Nanobody substitutions against the ATP synthase epsilon chain

An arginine reaching out from a helix marked one edge of this site, which otherwise consisted of strands and loops rich in leucine and phenylalanine. The target was the ATP synthase epsilon chain from Bdellovibrionota, and the binder was a 114-residue nanobody. All structures were modeled, and the effects on binding are estimates that no experiment has tested.

Target sequence: MASAFKLNLFTPKGVVIKDLECNDITIPTVRGEINILPEHTHILTELSTGILTAKTPMGTRHFSVTAGLCRVLKDTVTILSFTSERAEDIDLERAKSAKAKAHDRLSGKETLTDVDLIKFRRKMERAELRLRLANLK

Starting binder: QVQLQESGGGLVQAGGSLRLSCAASGSTVRNKLVGWYRQAPGKQREFVAISVGPNIEYAGSVKGRFTISRDNAKNTVYLQMNSLEPEDTAVYYCNVVTDDLQYWGQGTQVTVSA

This is the structural model for those sequences.
Amino acid sequence: MASAFKLNLFTPKGVVIKDLECNDITIPTVRGEINILPEHTHILTELSTGILTAKTPMGTRHFSVTAGLCRVLKDTVTILSFTSERAEDIDLERAKSAKAKAHDRLSGKETLTDVDLIKFRRKMERAELRLRLANLK
Amino acid sequence: QVQLQESGGGLVQAGGSLRLSCAASGSTVRNKLVGWYRQAPGKQREFVAISVGPNIEYAGSVKGRFTISRDNAKNTVYLQMNSLEPEDTAVYYCNVVTDDLQYWGQGTQVTVSA
């Protein structure tokens, strides 16, 4: 029987998943995508925005993550992320609409302030991430 | 919009203590991801401490010596640094993440002399 470890994923708003039994986890980090297997060592690294993939006995699960931290210690992987969503919770049509709206704001003729530009680029990035996540259902 | 102001840095002898403060405006620190990073001359920025709700993580090199905390009423994040060593010499930056944007202060210099 293959060794397993547990995934915990927390955000400031609460628990996204706790004690999820996994055989394999792929994590987006600032040093690139890393793959965590049962024979892992202690790792502490910053997250990059992207998709965390967890292979479990019941199937593959996908989660978005953003700014935060990944810690691997013994048989536990802990993810602290500002934002995280489960693939099954994404409303695909709302994500498409949000992307289109952000695109229209960024490509319009009106001059945006620096604050508005950053705001709508982040909205675009968030919508794109949700679309990628939804397509993995 | 969000502005962060660090303070509390300075020169201290090895074994001493400092408390860094990071006053935030334009956003509350309540229910946010907050952290401290540092950068020594000629080196990459490195993680020091992060707090997400009740979950706190430290870099191995500072665990047991440094404590991150926040005071929601004062909208301020703290880093208590004890048992300082010359290797802790760096500019320390406060980090707050809100709306998936990272905000940084200008930094406060910490210098630890032997």

Numbering is sequential along each chain and follows no antibody scheme. In the starting model, binder CDR1 lay against target S81 and F82, and CDR2 met target F10 to P12, G68, L69, R71 and L80. CDR3 stretched from target A67 to the helix carrying R122, while the framework touched target L44 and E46. Each variant was built on the best design so far, called the working design, and compared with it.

1. Should the binder carry T98Y and L101I, both in CDR3, its affinity was predicted to fall. Binder L101 had rested on target I118 and R122, while T98 only grazed target F82. The variant could not be placed reliably, so its contacts were unknown. Either the bulky tyrosine or the branching of isoleucine near the backbone may have disturbed the loop.

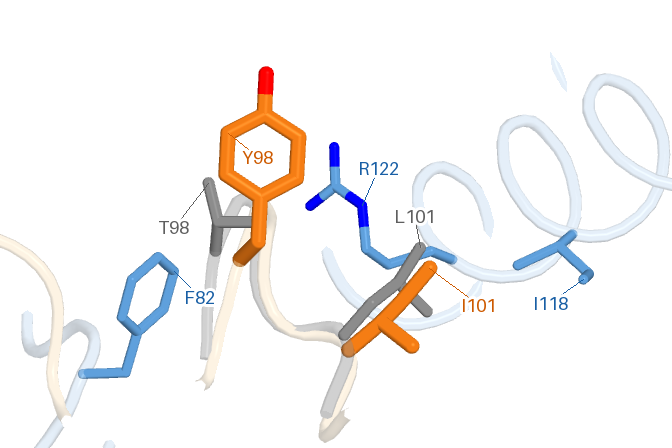
L101I and T98Y near target F82, I118 and R122, with old side chains in gray, new ones in orange and target residues in blue. Here and below, any dashes link polar atoms that lie close in one sampled model; the text follows the consensus of the predictions, so the two can differ.

2. The variant with E57N in CDR2 and T98M and D99S in CDR3 decreased in predicted affinity. Binder E57 had formed a salt bridge with target R71 and lain against target L69 and L80, whereas T98 and D99 were peripheral. No dependable pose emerged. Shorter, neutral asparagine cannot form that salt bridge, a plausible but unisolated cause.

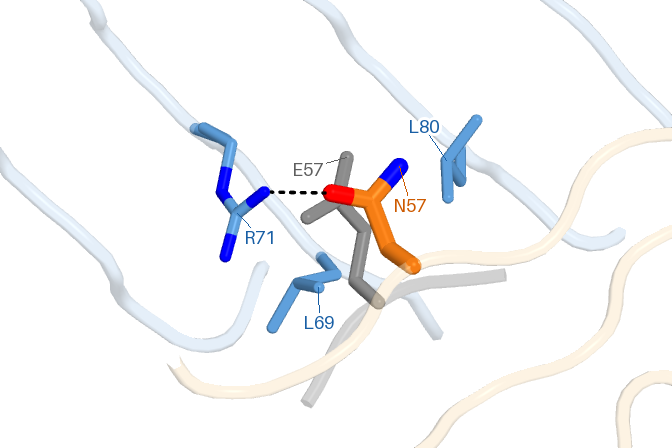
E57N beside target L69, R71 and L80.

3. Consider N31T in CDR1 with N55S and E57R in CDR2. Predicted affinity was lowered. Binder N31 had skimmed target P12 and F82, and N55 had touched target F10 and L80. The new pose was uncertain, but arginine at 57 would put a positive charge beside target R71, where an acid had been.

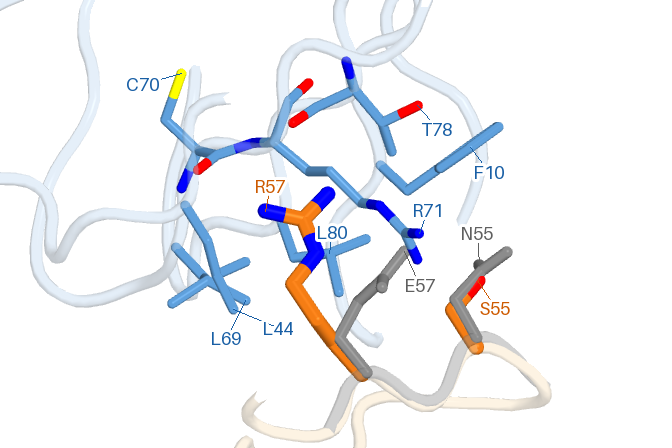
E57R and N55S laid onto the earlier pose, near target F10, L69, R71 and L80.

4. The N55R, A59G, T98P mutant was expected to bind about as well as the working design. In CDR2, binder R55 kept target F10 but lost L80, while G59 and the CDR3 proline remained marginal. Binder Q44 gained a hydrogen bond to target R31, and binder D100 lost one to target T83. These changes may have offset each other, and none was retained.

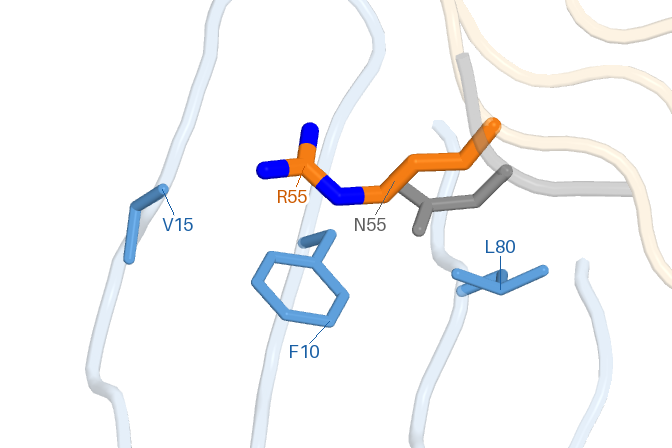
N55R near target F10, V15 and L80.

5. V52W in CDR2, with D99L and Q102L in CDR3, made predicted binding weaker. Binder V52 had sat against target T11, P12 and L80, Q102 had touched target A67, and D99 had made little contact. The model found no convincing placement. Tryptophan may have been too large for the space at 52, though two polar CDR3 residues were also lost.

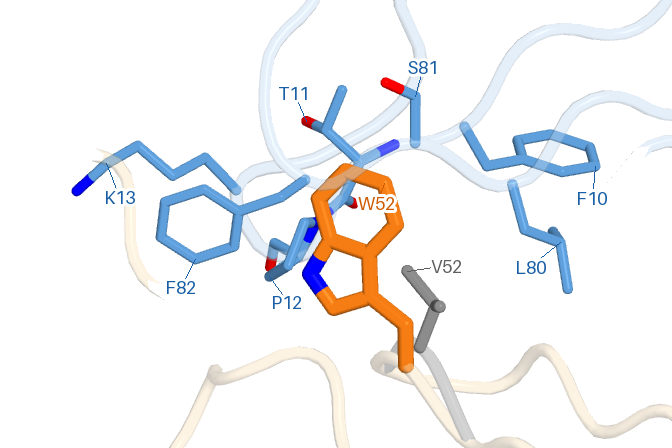
V52W laid onto the earlier pose, among target F10 to K13 and L80 to F82.

6. Should the binder carry V52A alone, its affinity was predicted to rise greatly. The alanine kept contact with target P12 and L80 and gave up T11. Removing two methyl groups probably relieved crowding and let CDR2 settle against the target loop, so less contact at this position appeared to mean a better fit. This variant became the working design.

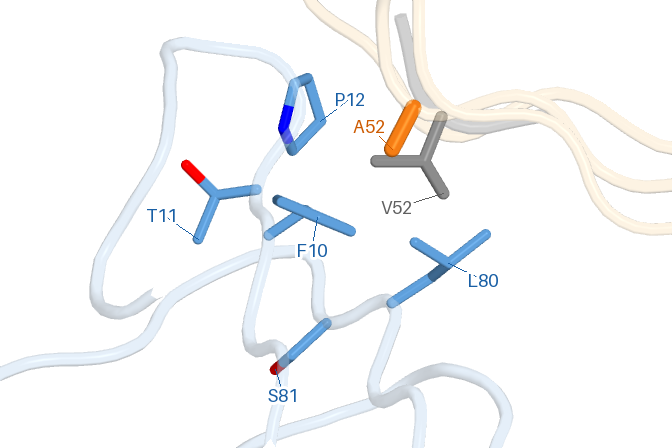
V52A beside target T11, P12 and L80.

7. The variant combining L33A in CDR1, N55T in CDR2 and T98V in CDR3 decreased sharply in predicted affinity. Binder L33 had covered target S81 and F82, N55 had met target F10, and T98 had hardly reached F82. With no reliable pose the cause stayed open, but alanine would leave much of the leucine's nonpolar contact unfilled.

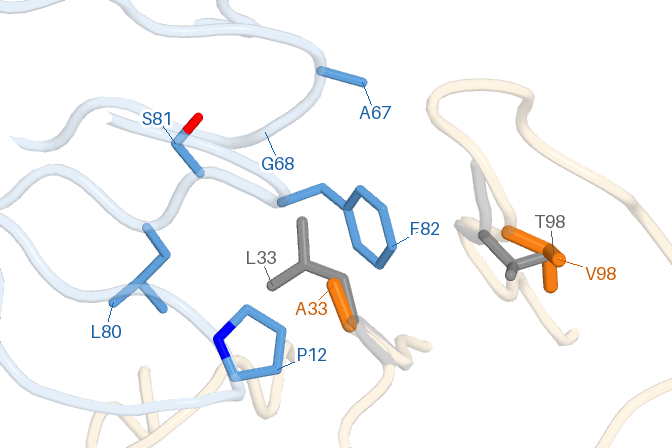
L33A and T98V laid onto the earlier pose, near target P12, L80, S81 and F82.

8. Consider A52V with D99G. Predicted affinity was greatly lowered, and the binder could not be placed with confidence. Restoring valine beside target P12 and L80 undid the gain from variant 6, presumably by crowding the site again. The backbone of binder D99 had hydrogen-bonded to target R122. Glycine could still make that bond, but may have loosened CDR3.

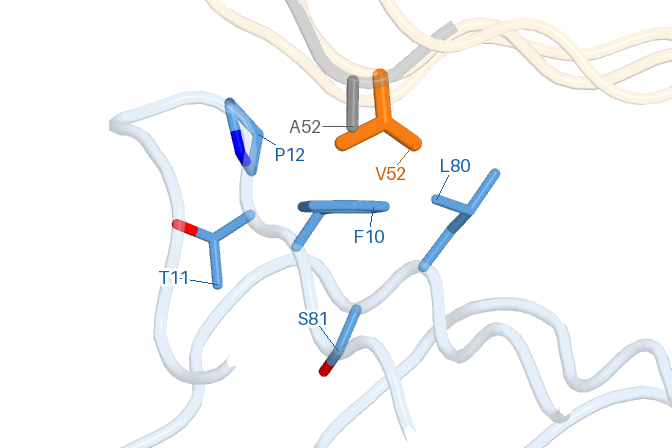
A52V beside target T11, P12 and L80.

9. The L33T, G53R, V97T mutant was expected to bind far less tightly. Binder L33 and V97 had flanked target F82 from CDR1 and CDR3, with V97 also on target A67, and G53 in CDR2 had brushed target P12. No trustworthy pose remained. Two hydroxyls at a nonpolar patch, or a long arginine replacing glycine, could have been responsible.

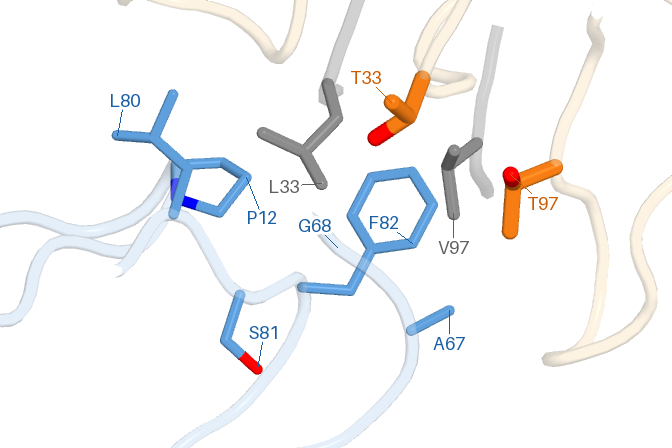
L33T and V97T near target A67, S81 and F82.

10. L33F, Y58P and D99G made predicted binding much weaker. Binder L33 had lain on target S81 and F82, while the backbones of Y58, in CDR2, and D99 had hydrogen-bonded to target R71 and R122, respectively. The variant had no well-defined pose. Proline restricts the backbone and glycine loosens it, so either could have mattered alongside the larger ring at 33.

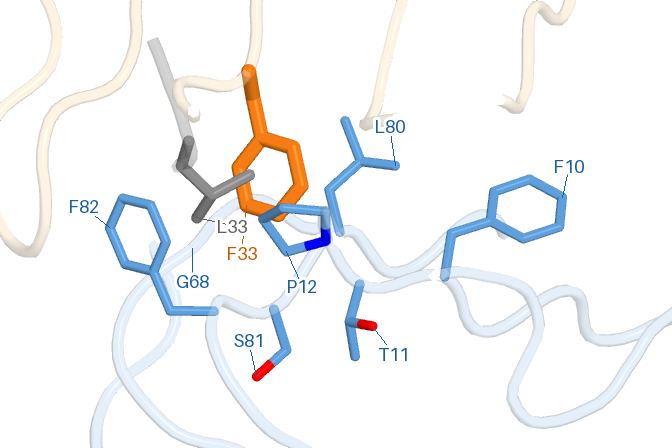
L33F near target P12, L80, S81 and F82.

11. Should the binder carry L33F and D99E, its affinity was predicted to fall steeply. Again no placement was reliable. Glutamate preserved the charge at 99, where the bond to target R122 had come from the backbone. Suspicion therefore fell more on the rigid phenylalanine beside target S81 and F82, although it was not tested alone.

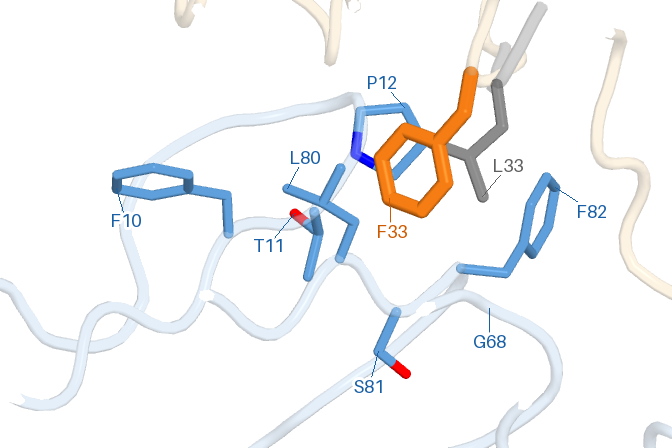
L33F among target F10 to P12 and L80 to F82.

12. The variant with L101E and Q102N in CDR3 increased in predicted affinity. Binder 101 left target R122 and only brushed A67. Q102 had scarcely reached target E46, but N102 lay against target E46, G68 and L69 and hydrogen-bonded to the G68 backbone. The shorter amide seemed to suit this strand, whose glycine has no side chain in the way. The pose also shifted: binder L33 traded target F82 for T11 and L80, binder Y37 gained target L44, and binder F47 left target L44 and L69. Neither substitution could be credited separately, and both entered the working design.

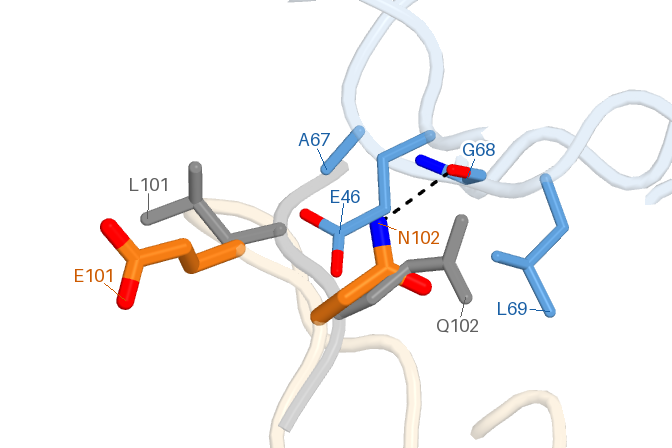
Q102N and L101E near target E46, A67, G68 and L69, with the old binder laid onto the new pose.

13. Consider L33F, I50L and D100E. Predicted affinity was lowered. Binder 50, in CDR2, still touched target L80, and E100 kept the salt bridge that D100 now made with target R122. F33 added target F10 to the leucine's contacts, but binder N55 lost F10, and the backbone hydrogen bond between binder G53 and target P12 disappeared. The ring may have wedged CDR2 away from the target.

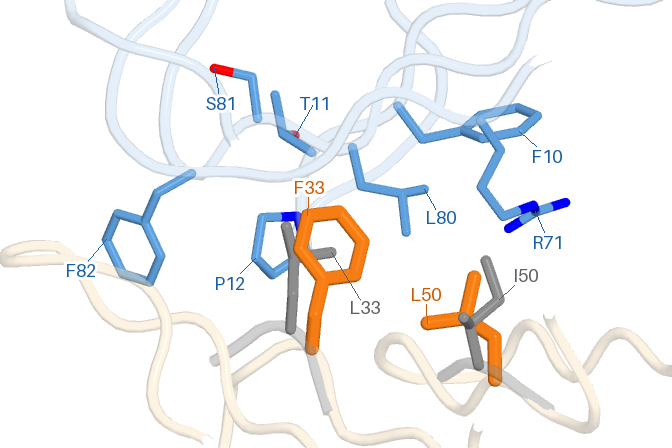
L33F and I50L near target F10, P12, L80 and S81.

14. The N31D, N55V, V97I mutant was expected to bind more tightly. Binder D31 stayed at the fringe of target P12 and F82, and V55 met target F10 as asparagine had, now with a nonpolar surface. I97 extended the valine's contacts with target A67 and G68 to L69, L80 and F82. Its extra carbon plausibly filled a hydrophobic gap, though its share of the gain was not isolated. All three joined the working design.

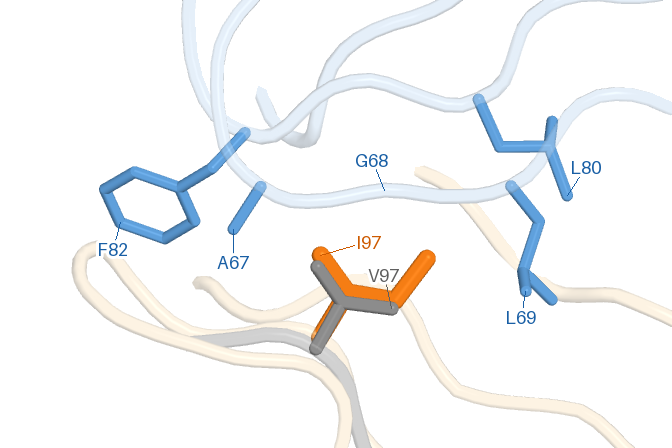
V97I among target A67, G68, L69, L80 and F82.

15. I50P, N95P and D99Y made predicted binding much weaker. Binder P50 still met target L80, P95 in CDR3 lost a faint contact with target L69, and Y99 spread from target F82 onto T66, T83 and R122. Binder N102 gained a hydrogen bond to target E46. However, the salt bridge from binder E57 to target R71 broke, binder P54 left target G14, and I97 left L80. The prolines may have distorted the strands supporting both loops.

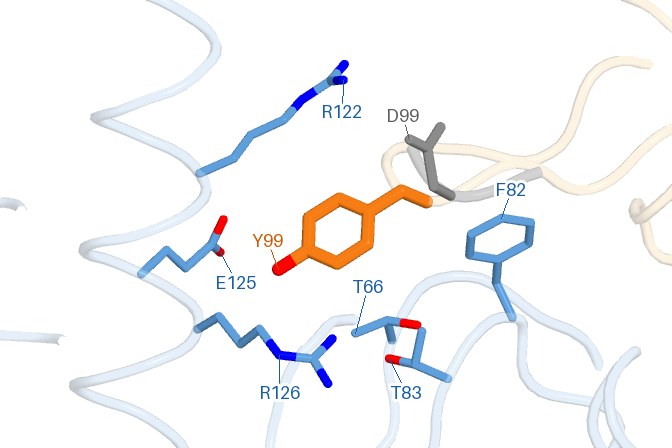
D99Y near target T66, F82, T83 and R122.

16. Should the binder carry I50S, P54L and T98D, its affinity was predicted to hold roughly steady. Binder S50 only grazed target L80 and R71, L54 lost the proline's contact with target G14, and D98 stayed peripheral. Binder I97 also lost target L80 and F82. The contacts did not explain why so many losses cost so little, and the working design was kept.

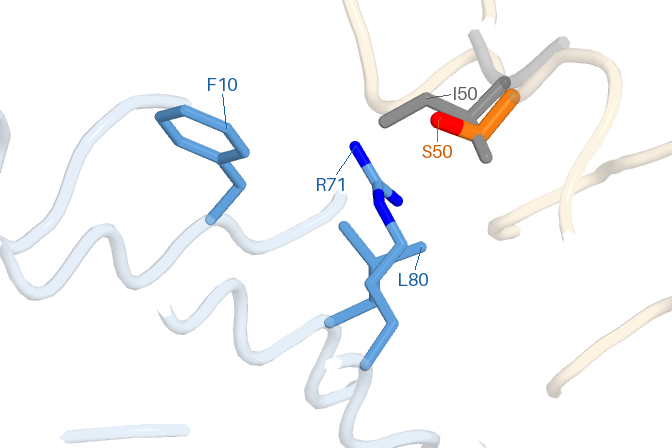
I50S near target F10, R71 and L80.

17. The variant with L33F, D100M and E101L decreased in predicted affinity. Binder M100 still touched target R122 but could not form a salt bridge, and L101 remained marginal. F33 gained target F10 and lost S81, binder A52 gained target P12, and binder I97 lost target F82. As in variant 13, the hydrogen bond from binder G53 to target P12 vanished, again suggesting that phenylalanine displaced CDR2.

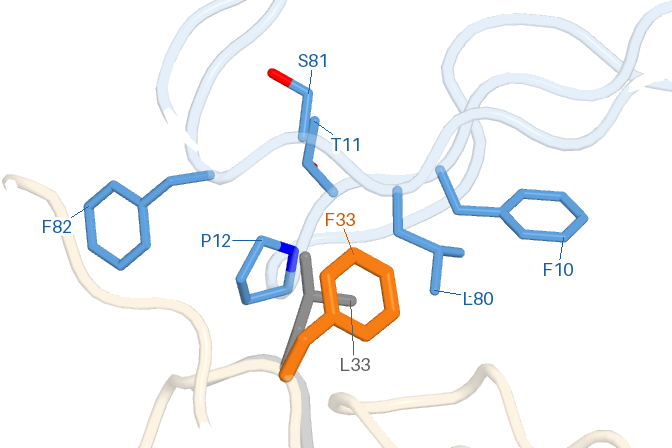
L33F near target F10, T11, P12, L80 and S81.

18. Consider V55K alone. Predicted affinity was greatly lowered. The lysine kept target F10 and added L80, but the binder shifted partway toward its earlier pose. Binder L33 exchanged target T11 for F82, and binder F47 replaced Y37 on target L44 and L69. A long charged side chain apparently suited this nonpolar spot poorly in the newer pose. Arginine had been tolerated here in variant 4, so the penalty probably depended on the surrounding design.

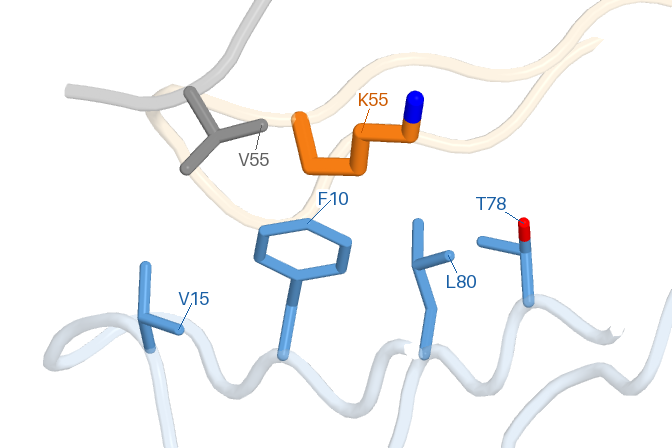
V55K near target F10, V15, T78 and L80.

The best design was variant 14, carrying N31D, V52A, N55V, V97I, L101E and Q102N. It had a confidently modeled interface and was predicted to bind far better than the starting nanobody.

Final binder: QVQLQESGGGLVQAGGSLRLSCAASGSTVRDKLVGWYRQAPGKQREFVAISAGPVIEYAGSVKGRFTISRDNAKNTVYLQMNSLEPEDTAVYYCNVITDDENYWGQGTQVTVSA

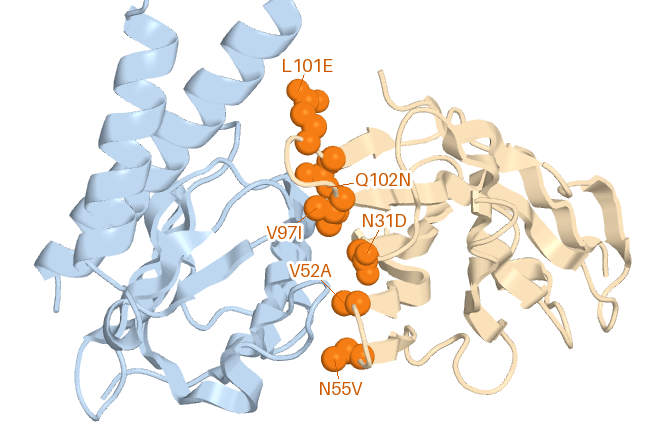
The final complex, with the target in pale blue, the binder in pale orange and side chains differing from the start as orange spheres.

Against this target, the predictions favored close nonpolar packing without excess bulk. The clearest preferences came from single substitutions: alanine over valine at binder 52, near target P12, and valine over lysine at binder 55, on target F10. They also favored leucine at binder 33, between the target's P12 loop and L80 strand, and isoleucine at 97, over target A67 to L69, L80 and F82, though both were judged only in combinations.

Around that core, the favored design placed acids at binder 57 and 100 opposite target R71 and R122, and asparagine at 102 against the target G68 backbone. Binder G53 made a backbone hydrogen bond to target P12, and framework Y37 and W104 covered target L69. Positions 50, 54 and 98 appeared more forgiving. The predictions argued against bulk at 52, lysine at 55 in the final pose and, less directly, phenylalanine or small residues at 33, loss of either acid, and prolines at 50, 58 or 95.